# Side-chain swaps in a minibinder against UPF0275 protein PM0505

The target is UPF0275 protein PM0505 from Pasteurella multocida.

Target sequence: MKVLFSYGTYNNRPYKACGVYESDNRENDGVITDYLSTIPDSYADNGFKVLAAVKDPTITREWIDSQAFEALIEHDQIKVGFYLLDDMEEEDIPDDVDERDTDPRFIPRKEFAYLLEKWLDFYHRPITDMNYQEIIDTKDAY

Starting minibinder sequence: GRDFKKEALAMVNFFYTNPAKTLEEAKENLEEVRELYAEYKAAGGKDPEVNFLLFIAFLSSRRMIKIDKANQ

Backbone model:
Amino acid sequence: MKVLFSYGTYNNRPYKACGVYESDNRENDGVITDYLSTIPDSYADNGFKVLAAVKDPTITREWIDSQAFEALIEHDQIKVGFYLLDDMEEEDIPDDVDERDTDPRFIPRKEFAYLLEKWLDFYHRPITDMNYQEIIDTKDAY
Amino acid sequence: GRDFKKEALAMVNFFYTNPAKTLEEAKENLEEVRELYAEYKAAGGKDPEVNFLLFIAFLSSRRMIKIDKANQ
Repeated sequence: MKVLFSYGTYNNRPYKACGVYESDNRENDGVITDYLSTIPDSYADNGFKVLAAVKDPTITREWIDSQAFEALIEHDQIKVGFYLLDDMEEEDIPDDVDERDTDPRFIPRKEFAYLLEKWLDFYHRPITDMNYQEIIDTKDAY
Repeated sequence: GRDFKKEALAMVNFFYTNPAKTLEEAKENLEEVRELYAEYKAAGGKDPEVNFLLFIAFLSSRRMIKIDKANQ
């Protein structure tokens, strides 16, 4: 897939975005980029421990959960799904959300390592141009 | 017209990269999500993609509130 790194605003506050630019399977790849977006702020070390674990060939199985995402290093792939918080108020569950629509999404581990490294590099840059964009092709991992 | 998909996407992306640091911020974020969802429903919104984005916003905003509740 091709992934777009960019900036946006919410209530006049800037944010950094990681999203699908071009994909043959947007349902899978959109969840992968959503999970990727949460990694820097989900960890005290800004996500570099996750990157080290993904790159470590001696780690064959390790959970790398974040905010709303359950994620697993599983040999040569990364498996991503959701976990639902128990005790959600019924009024906070929108219509047409199927709780069983938690089918796992996958990305090759080597592609994820490449993508995460690029995302962390982009994420930690100071914002100097709100119109800046960067496109990452996961095929370049090879 | 109002673009609820764009608003929900911006909210979700902001929450991903700017998670609440305090319980008060988390409650404010949850209230923002509730307001957006109520406006979307009032406008007759039925787009499954917007519903899913709002679901994610609810999950993201509730994490600290759930932890606090479990410690009571």

All structures and binding effects described here, however plausible, are computed predictions and not measurements.

## Binder helix 1 and the end of helix 3

In round 1, N13->I + K66->F, compared with the starting design, is predicted to reduce affinity for the target. The swaps replace polar side chains on binder helices 1 and 3 with hydrophobic ones. Neither design can be placed reliably on the target, so contacts cannot explain the decline. The starting design remains the current lead.

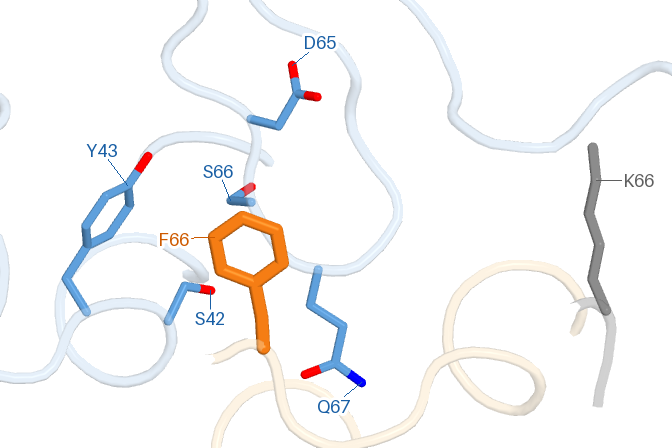
K66->F near target S42, Y43, D65, S66 and Q67, with the old binder laid onto the new pose, the old side chain gray, the new one orange and target residues blue. The close-ups each come from a single predicted structure, whose polar contacts are dashed; the description keeps to bonds found in a majority of the models.

Once A10->I + Y16->T is made in round 2, the predicted interaction stays about as it is in the current lead. Binder helix 1 gains bulk at one position and loses an aromatic ring at another, but the binding mode remains uncertain. Neither swap is kept.

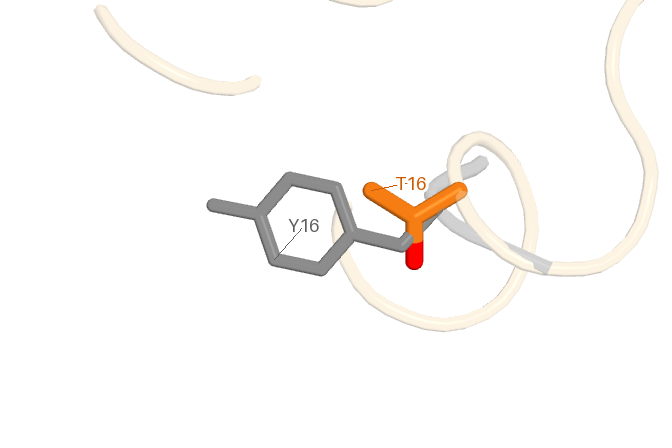
Y16->T, with the old binder laid onto the new pose and no target residue close enough to draw.

## Binder helices 2 and 3 around target F82, M88 and P94

For round 3, E32->D + R62->Y, the prediction is a large improvement. The binder now adopts a well-defined pose, in which its Y62 rests against target M88 while its D32 only grazes target Y10. An aromatic ring suits the flexible, nonpolar methionine side chain, so the tyrosine is the likelier contributor, although the swaps are not tested separately. This variant becomes the current lead.

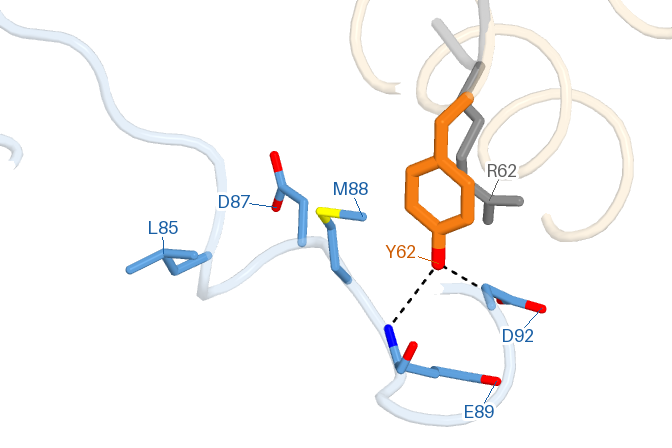
R62->Y with target L85, D87, M88, E89 and D92.

In round 4, D32->Y + I56->F, when placed in the current lead, shifts predicted binding sharply for the worse. Binder I56 lies against target F82 before the swap, and afterward the complex has no dependable pose. Either new ring may be too bulky for its site, but there are no reliable contacts to confirm this. Both swaps are dropped.

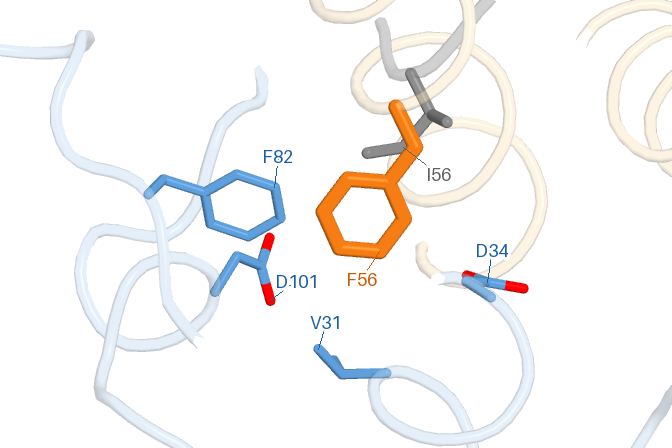
I56->F with target V31, D34, F82 and D101.

Per the model, Y37->R + F52->Y in round 5 probably impairs recognition of the target. Binder R37 stays against target P94 and adds a salt bridge to target D96. Binder Y52, however, leaves target F82 for D34, Y83 and R100, hydrogen bonding to the aspartate. The pose shifts, and binder Y16 loses its hold on target D34, S37 and Q67. The new polar contacts apparently do not repay this rearrangement, and the lead stands.

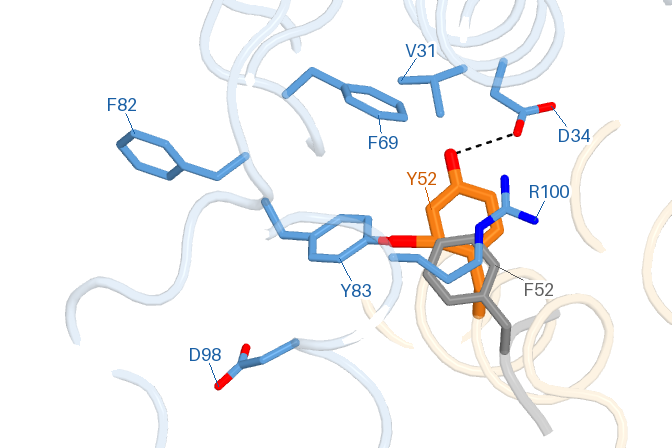
F52->Y with target V31, D34, F69, F82, Y83, D98 and R100.

In round 6, Y37->K + Y62->F is predicted to lower affinity relative to the current lead. Binder K37 exchanges packing against target P94 for a salt bridge with target D96. Binder F62 still meets target M88 and also reaches D92, while binder F55 loses that methionine. Giving up the ring against the proline or the hydroxyl at position 62 could each be costly. Neither swap is retained.

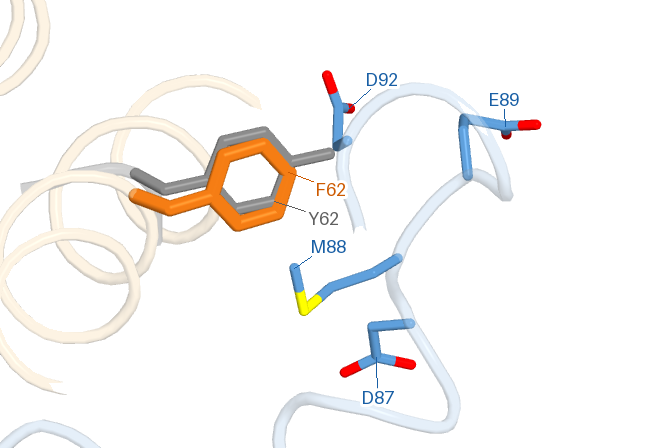
Y62->F with target D87, M88, E89 and D92.

Once F55->W + K66->E is made in round 7, the modelled interaction is greatly strengthened. Binder F55 touches target L85, M88 and V97, whereas W55 settles among target F82, L84, P94 and V97. The larger indole plausibly fills this hydrophobic patch better. Binder E66 gives up the lysine's contact with target D87 and only brushes target L85, and binder L59 parts from target M88. The contacts point to the tryptophan without isolating it, and both swaps enter the lead.

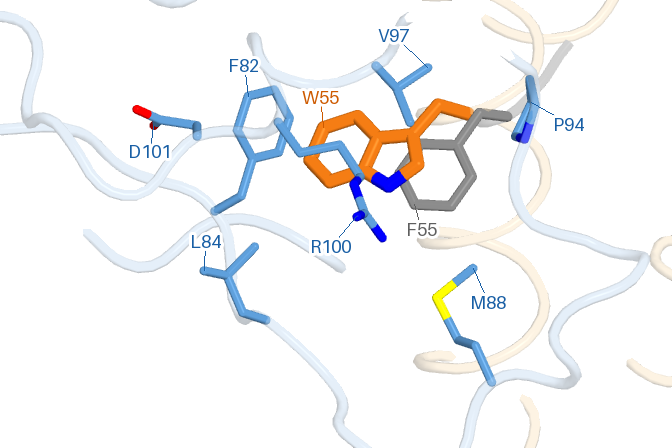
F55->W with target F82, L84, M88, P94, V97, R100 and D101.

Round 8, E35->K + I56->K, amounts to a predicted improvement. Binder K56 keeps the contact with target F82 and adds a salt bridge to target D34, which loses its hydrogen bond from binder Y16. Lysine seems well matched here, offering a hydrocarbon stem to the ring and a charged tip to the acid. Binder position 35 makes no lasting contact either way, though its charge reversal may suit this acidic target. Both swaps are carried forward.

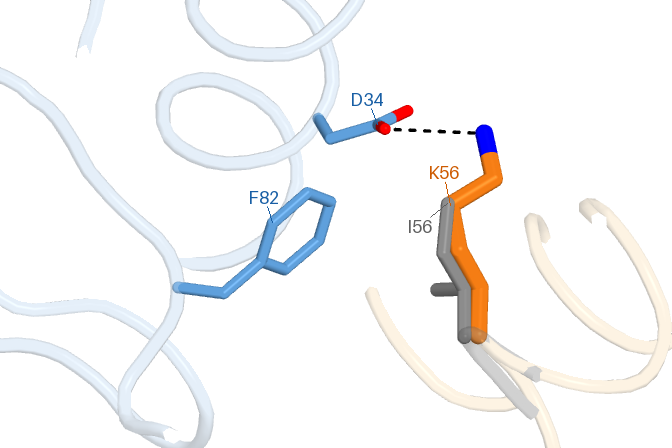
I56->K with target D34 and F82.

## The target's acidic loop and the surfaces at Y10 and D34

In round 9, placing Y37->Q + N51->D in the current lead shifts computed binding unfavorably. Binder Q37 no longer reaches target P94. Binder D51 also loses that proline, along with the asparagine's hydrogen bond to the target D95 backbone, and brings a negative charge close to target D96. Lost packing and charge repulsion are both plausible causes, and the variant is set aside.

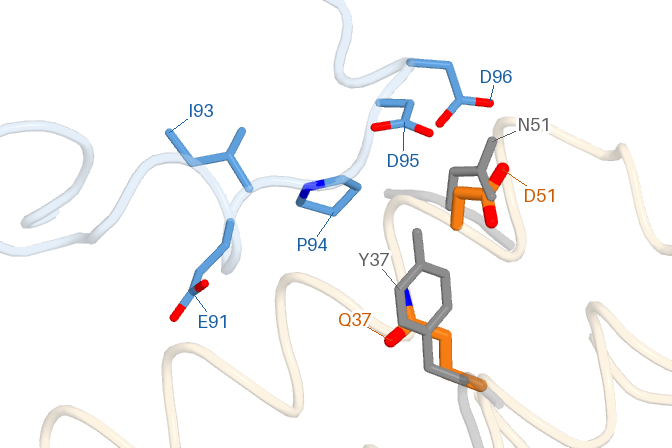
N51->D and Y37->Q with target E91, I93, P94, D95 and D96.

According to the model, A10->F + Y62->V in round 10 probably weakens recognition. Binder A10 nestles against target Y10 and Y15, which the phenylalanine merely skims. In the current lead, binder Y62 contacts target M88 and D92 and hydrogen bonds to target D92 and the E89 backbone. Valine offers only nonpolar contact with target L85 and M88. Either change could account for the loss, and neither is kept.

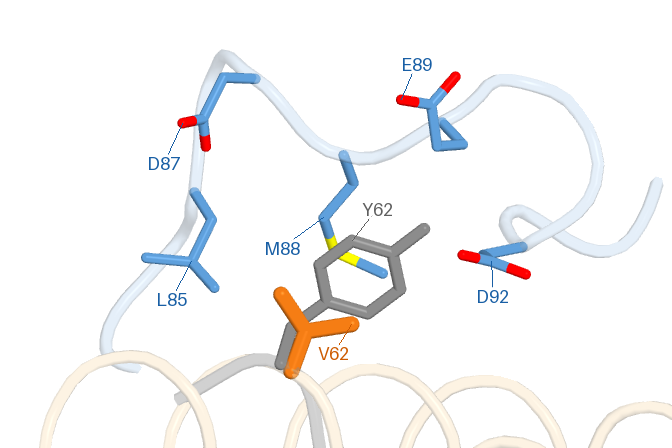
Y62->V with target L85, D87, M88, E89 and D92.

In round 11, M11->L + K56->H is predicted to reduce affinity greatly compared with the current lead. Binder L11 touches target Y10 as the methionine does. Binder H56 stays against target F82, but the salt bridge to target D34 becomes a hydrogen bond. A shorter, mostly uncharged histidine is probably a poorer partner for that acid, though the leucine may contribute too. The lead is unchanged.

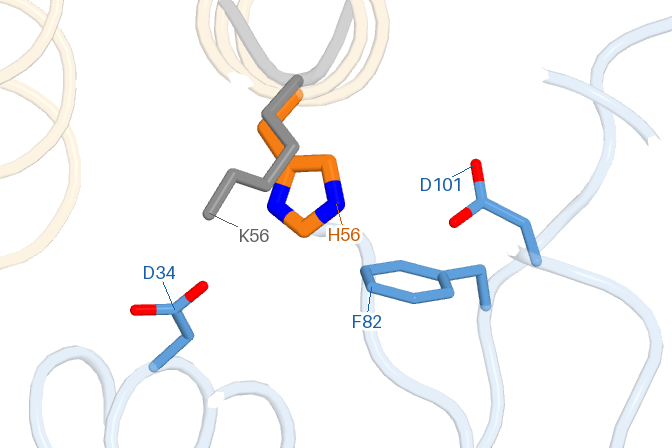
K56->H with target D34, F82 and D101.

Once A10->F + E66->W is made in round 12, the predicted interaction is severely undermined. Binder F10 again makes only glancing contact with target T9, Y10 and Y15, and binder Y16 again separates from target S37. This recurrence suggests that a ring at position 10 disturbs the seating of helix 1. Binder W66 gains contact with target L84, but its own effect cannot be separated. Both swaps are discarded.

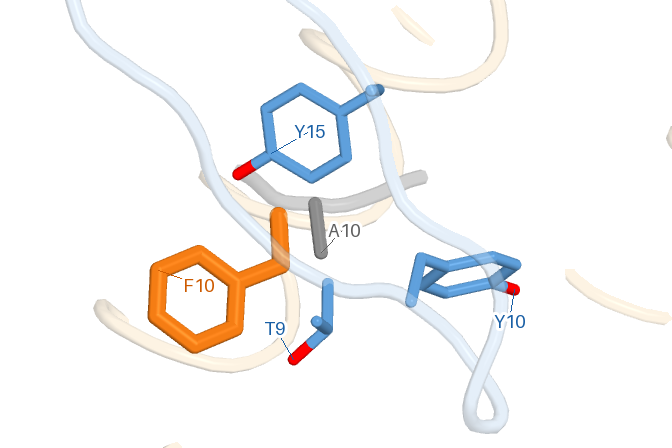
A10->F with target T9, Y10 and Y15.

For round 13, Y37->L + Y62->K, the prediction is a roughly neutral change. Binder L37 preserves packing against target P94 and extends it to D92. Binder K62 replaces the tyrosine's packing and hydrogen bonds with a salt bridge to target D87, while binder R34 switches its salt bridge from target D92 to E91. Gains and losses along this loop appear to balance, and the lead keeps both tyrosines.

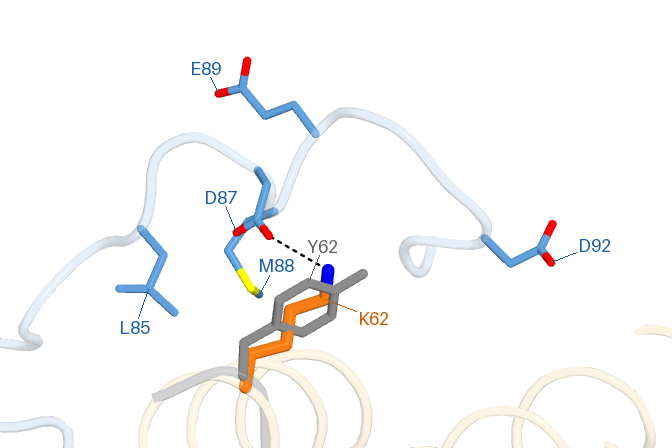
Y62->K with target L85, D87, M88, E89 and D92.

## Binder helix 3 from target V97 to Q67

In round 14, F52->Y + W55->Q, when placed in the current lead, causes a large unfavorable shift in predicted binding. Binder Q55 retains target L84 and V97 but loses F82, P94 and T102. Binder Y52 leaves target F82 and V97 to lie among the charged D98, R100 and D101, hydrogen bonding to the last. Both swaps add polarity, and the likely cost is poorer coverage of the hydrophobic patch. Neither is adopted.

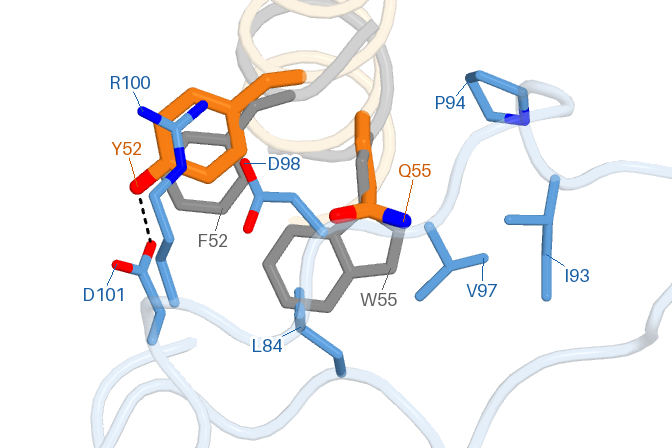
W55->Q and F52->Y with target L84, I93, P94, V97, D98, R100 and D101.

Per the model, R34->Y + N51->K in round 15 probably impairs recognition. Binder Y34 leans on target I93 in place of the arginine's salt bridge to target D92. Binder K51 forms a salt bridge with target D96 but loses target P94 and the D95 backbone hydrogen bond. Together with round 9, this suggests that the asparagine's fit matters more than charge of either sign, though partner swaps cloud both comparisons. The lead stays as it is.

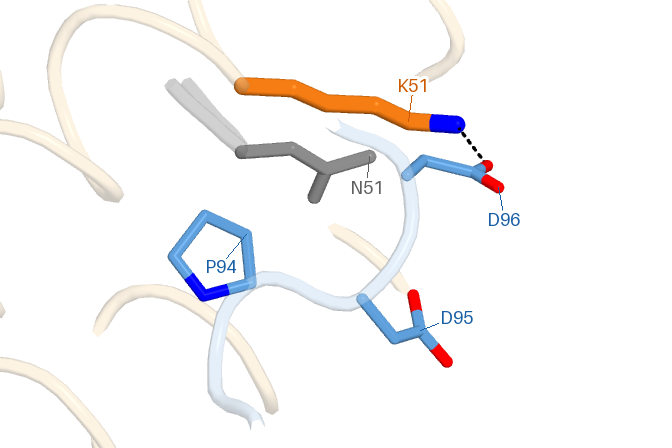
N51->K with target P94, D95 and D96.

In round 16, M11->I + R63->Y is predicted to leave affinity close to that of the current lead. Binder I11 still lies against target Y10. Binder Y63 reproduces the arginine's packing against target Q67, A68 and Y83, as well as its hydrogen bond to the Q67 backbone. These conserved contacts probably explain the tolerance, and the swaps are not carried forward.

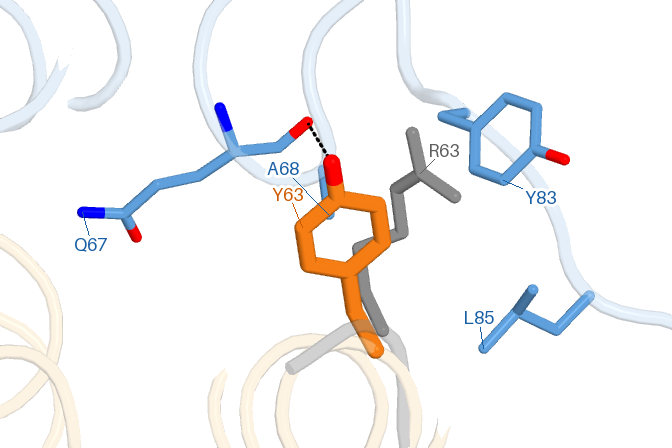
R63->Y with target Q67, A68, Y83 and L85.

## The interface as a whole

The best design in the series is the lead from round 8, which carries E32->D + E35->K + F55->W + I56->K + R62->Y + K66->E. It has a confidently modelled interface and is predicted to bind far better than the starting design.

Final sequence: GRDFKKEALAMVNFFYTNPAKTLEEAKENLEDVRKLYAEYKAAGGKDPEVNFLLWKAFLSSYRMIEIDKANQ

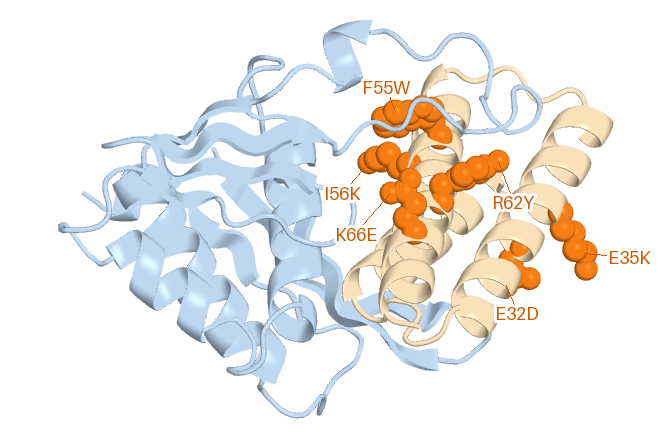
The whole final complex, with the target pale blue, the binder pale orange and side chains that differ from the start as orange spheres.

Because every swap is tested in a pair, preferences at single positions are inferences. The predictions favor a hydrophobic face on binder helix 3, where F52, W55, F58 and L59 together cover target F82, L84, L85, P94 and V97. Around it, they favor polar groups matched to specific partners: binder K56 with target D34, binder R34 with target D92, and binder N51 with the target D95 backbone.

Binder position 37 does best with tyrosine or leucine against target P94. At binder position 62, tyrosine combines packing against target M88 with hydrogen bonds to the acidic loop, although lysine is tolerated alongside binder L37. Arginine or tyrosine serves at binder position 63, beside target Q67. On binder helix 1, a small A10, methionine or isoleucine at 11, and the aromatic F14 fit the target surface at Y10 and Y15, while binder Y16 lies against target D34, S37, T38 and F69.

The predictions argue against aromatic rings at binder positions 10, 56 and 66, added polarity at 52 and 55, a charge at 51, charged or amide side chains at 37, and purely nonpolar ones at 62. Although the target is acidic, a new salt bridge is not enough by itself: every variant that forms one to target D96 is predicted to bind less well than the lead it comes from.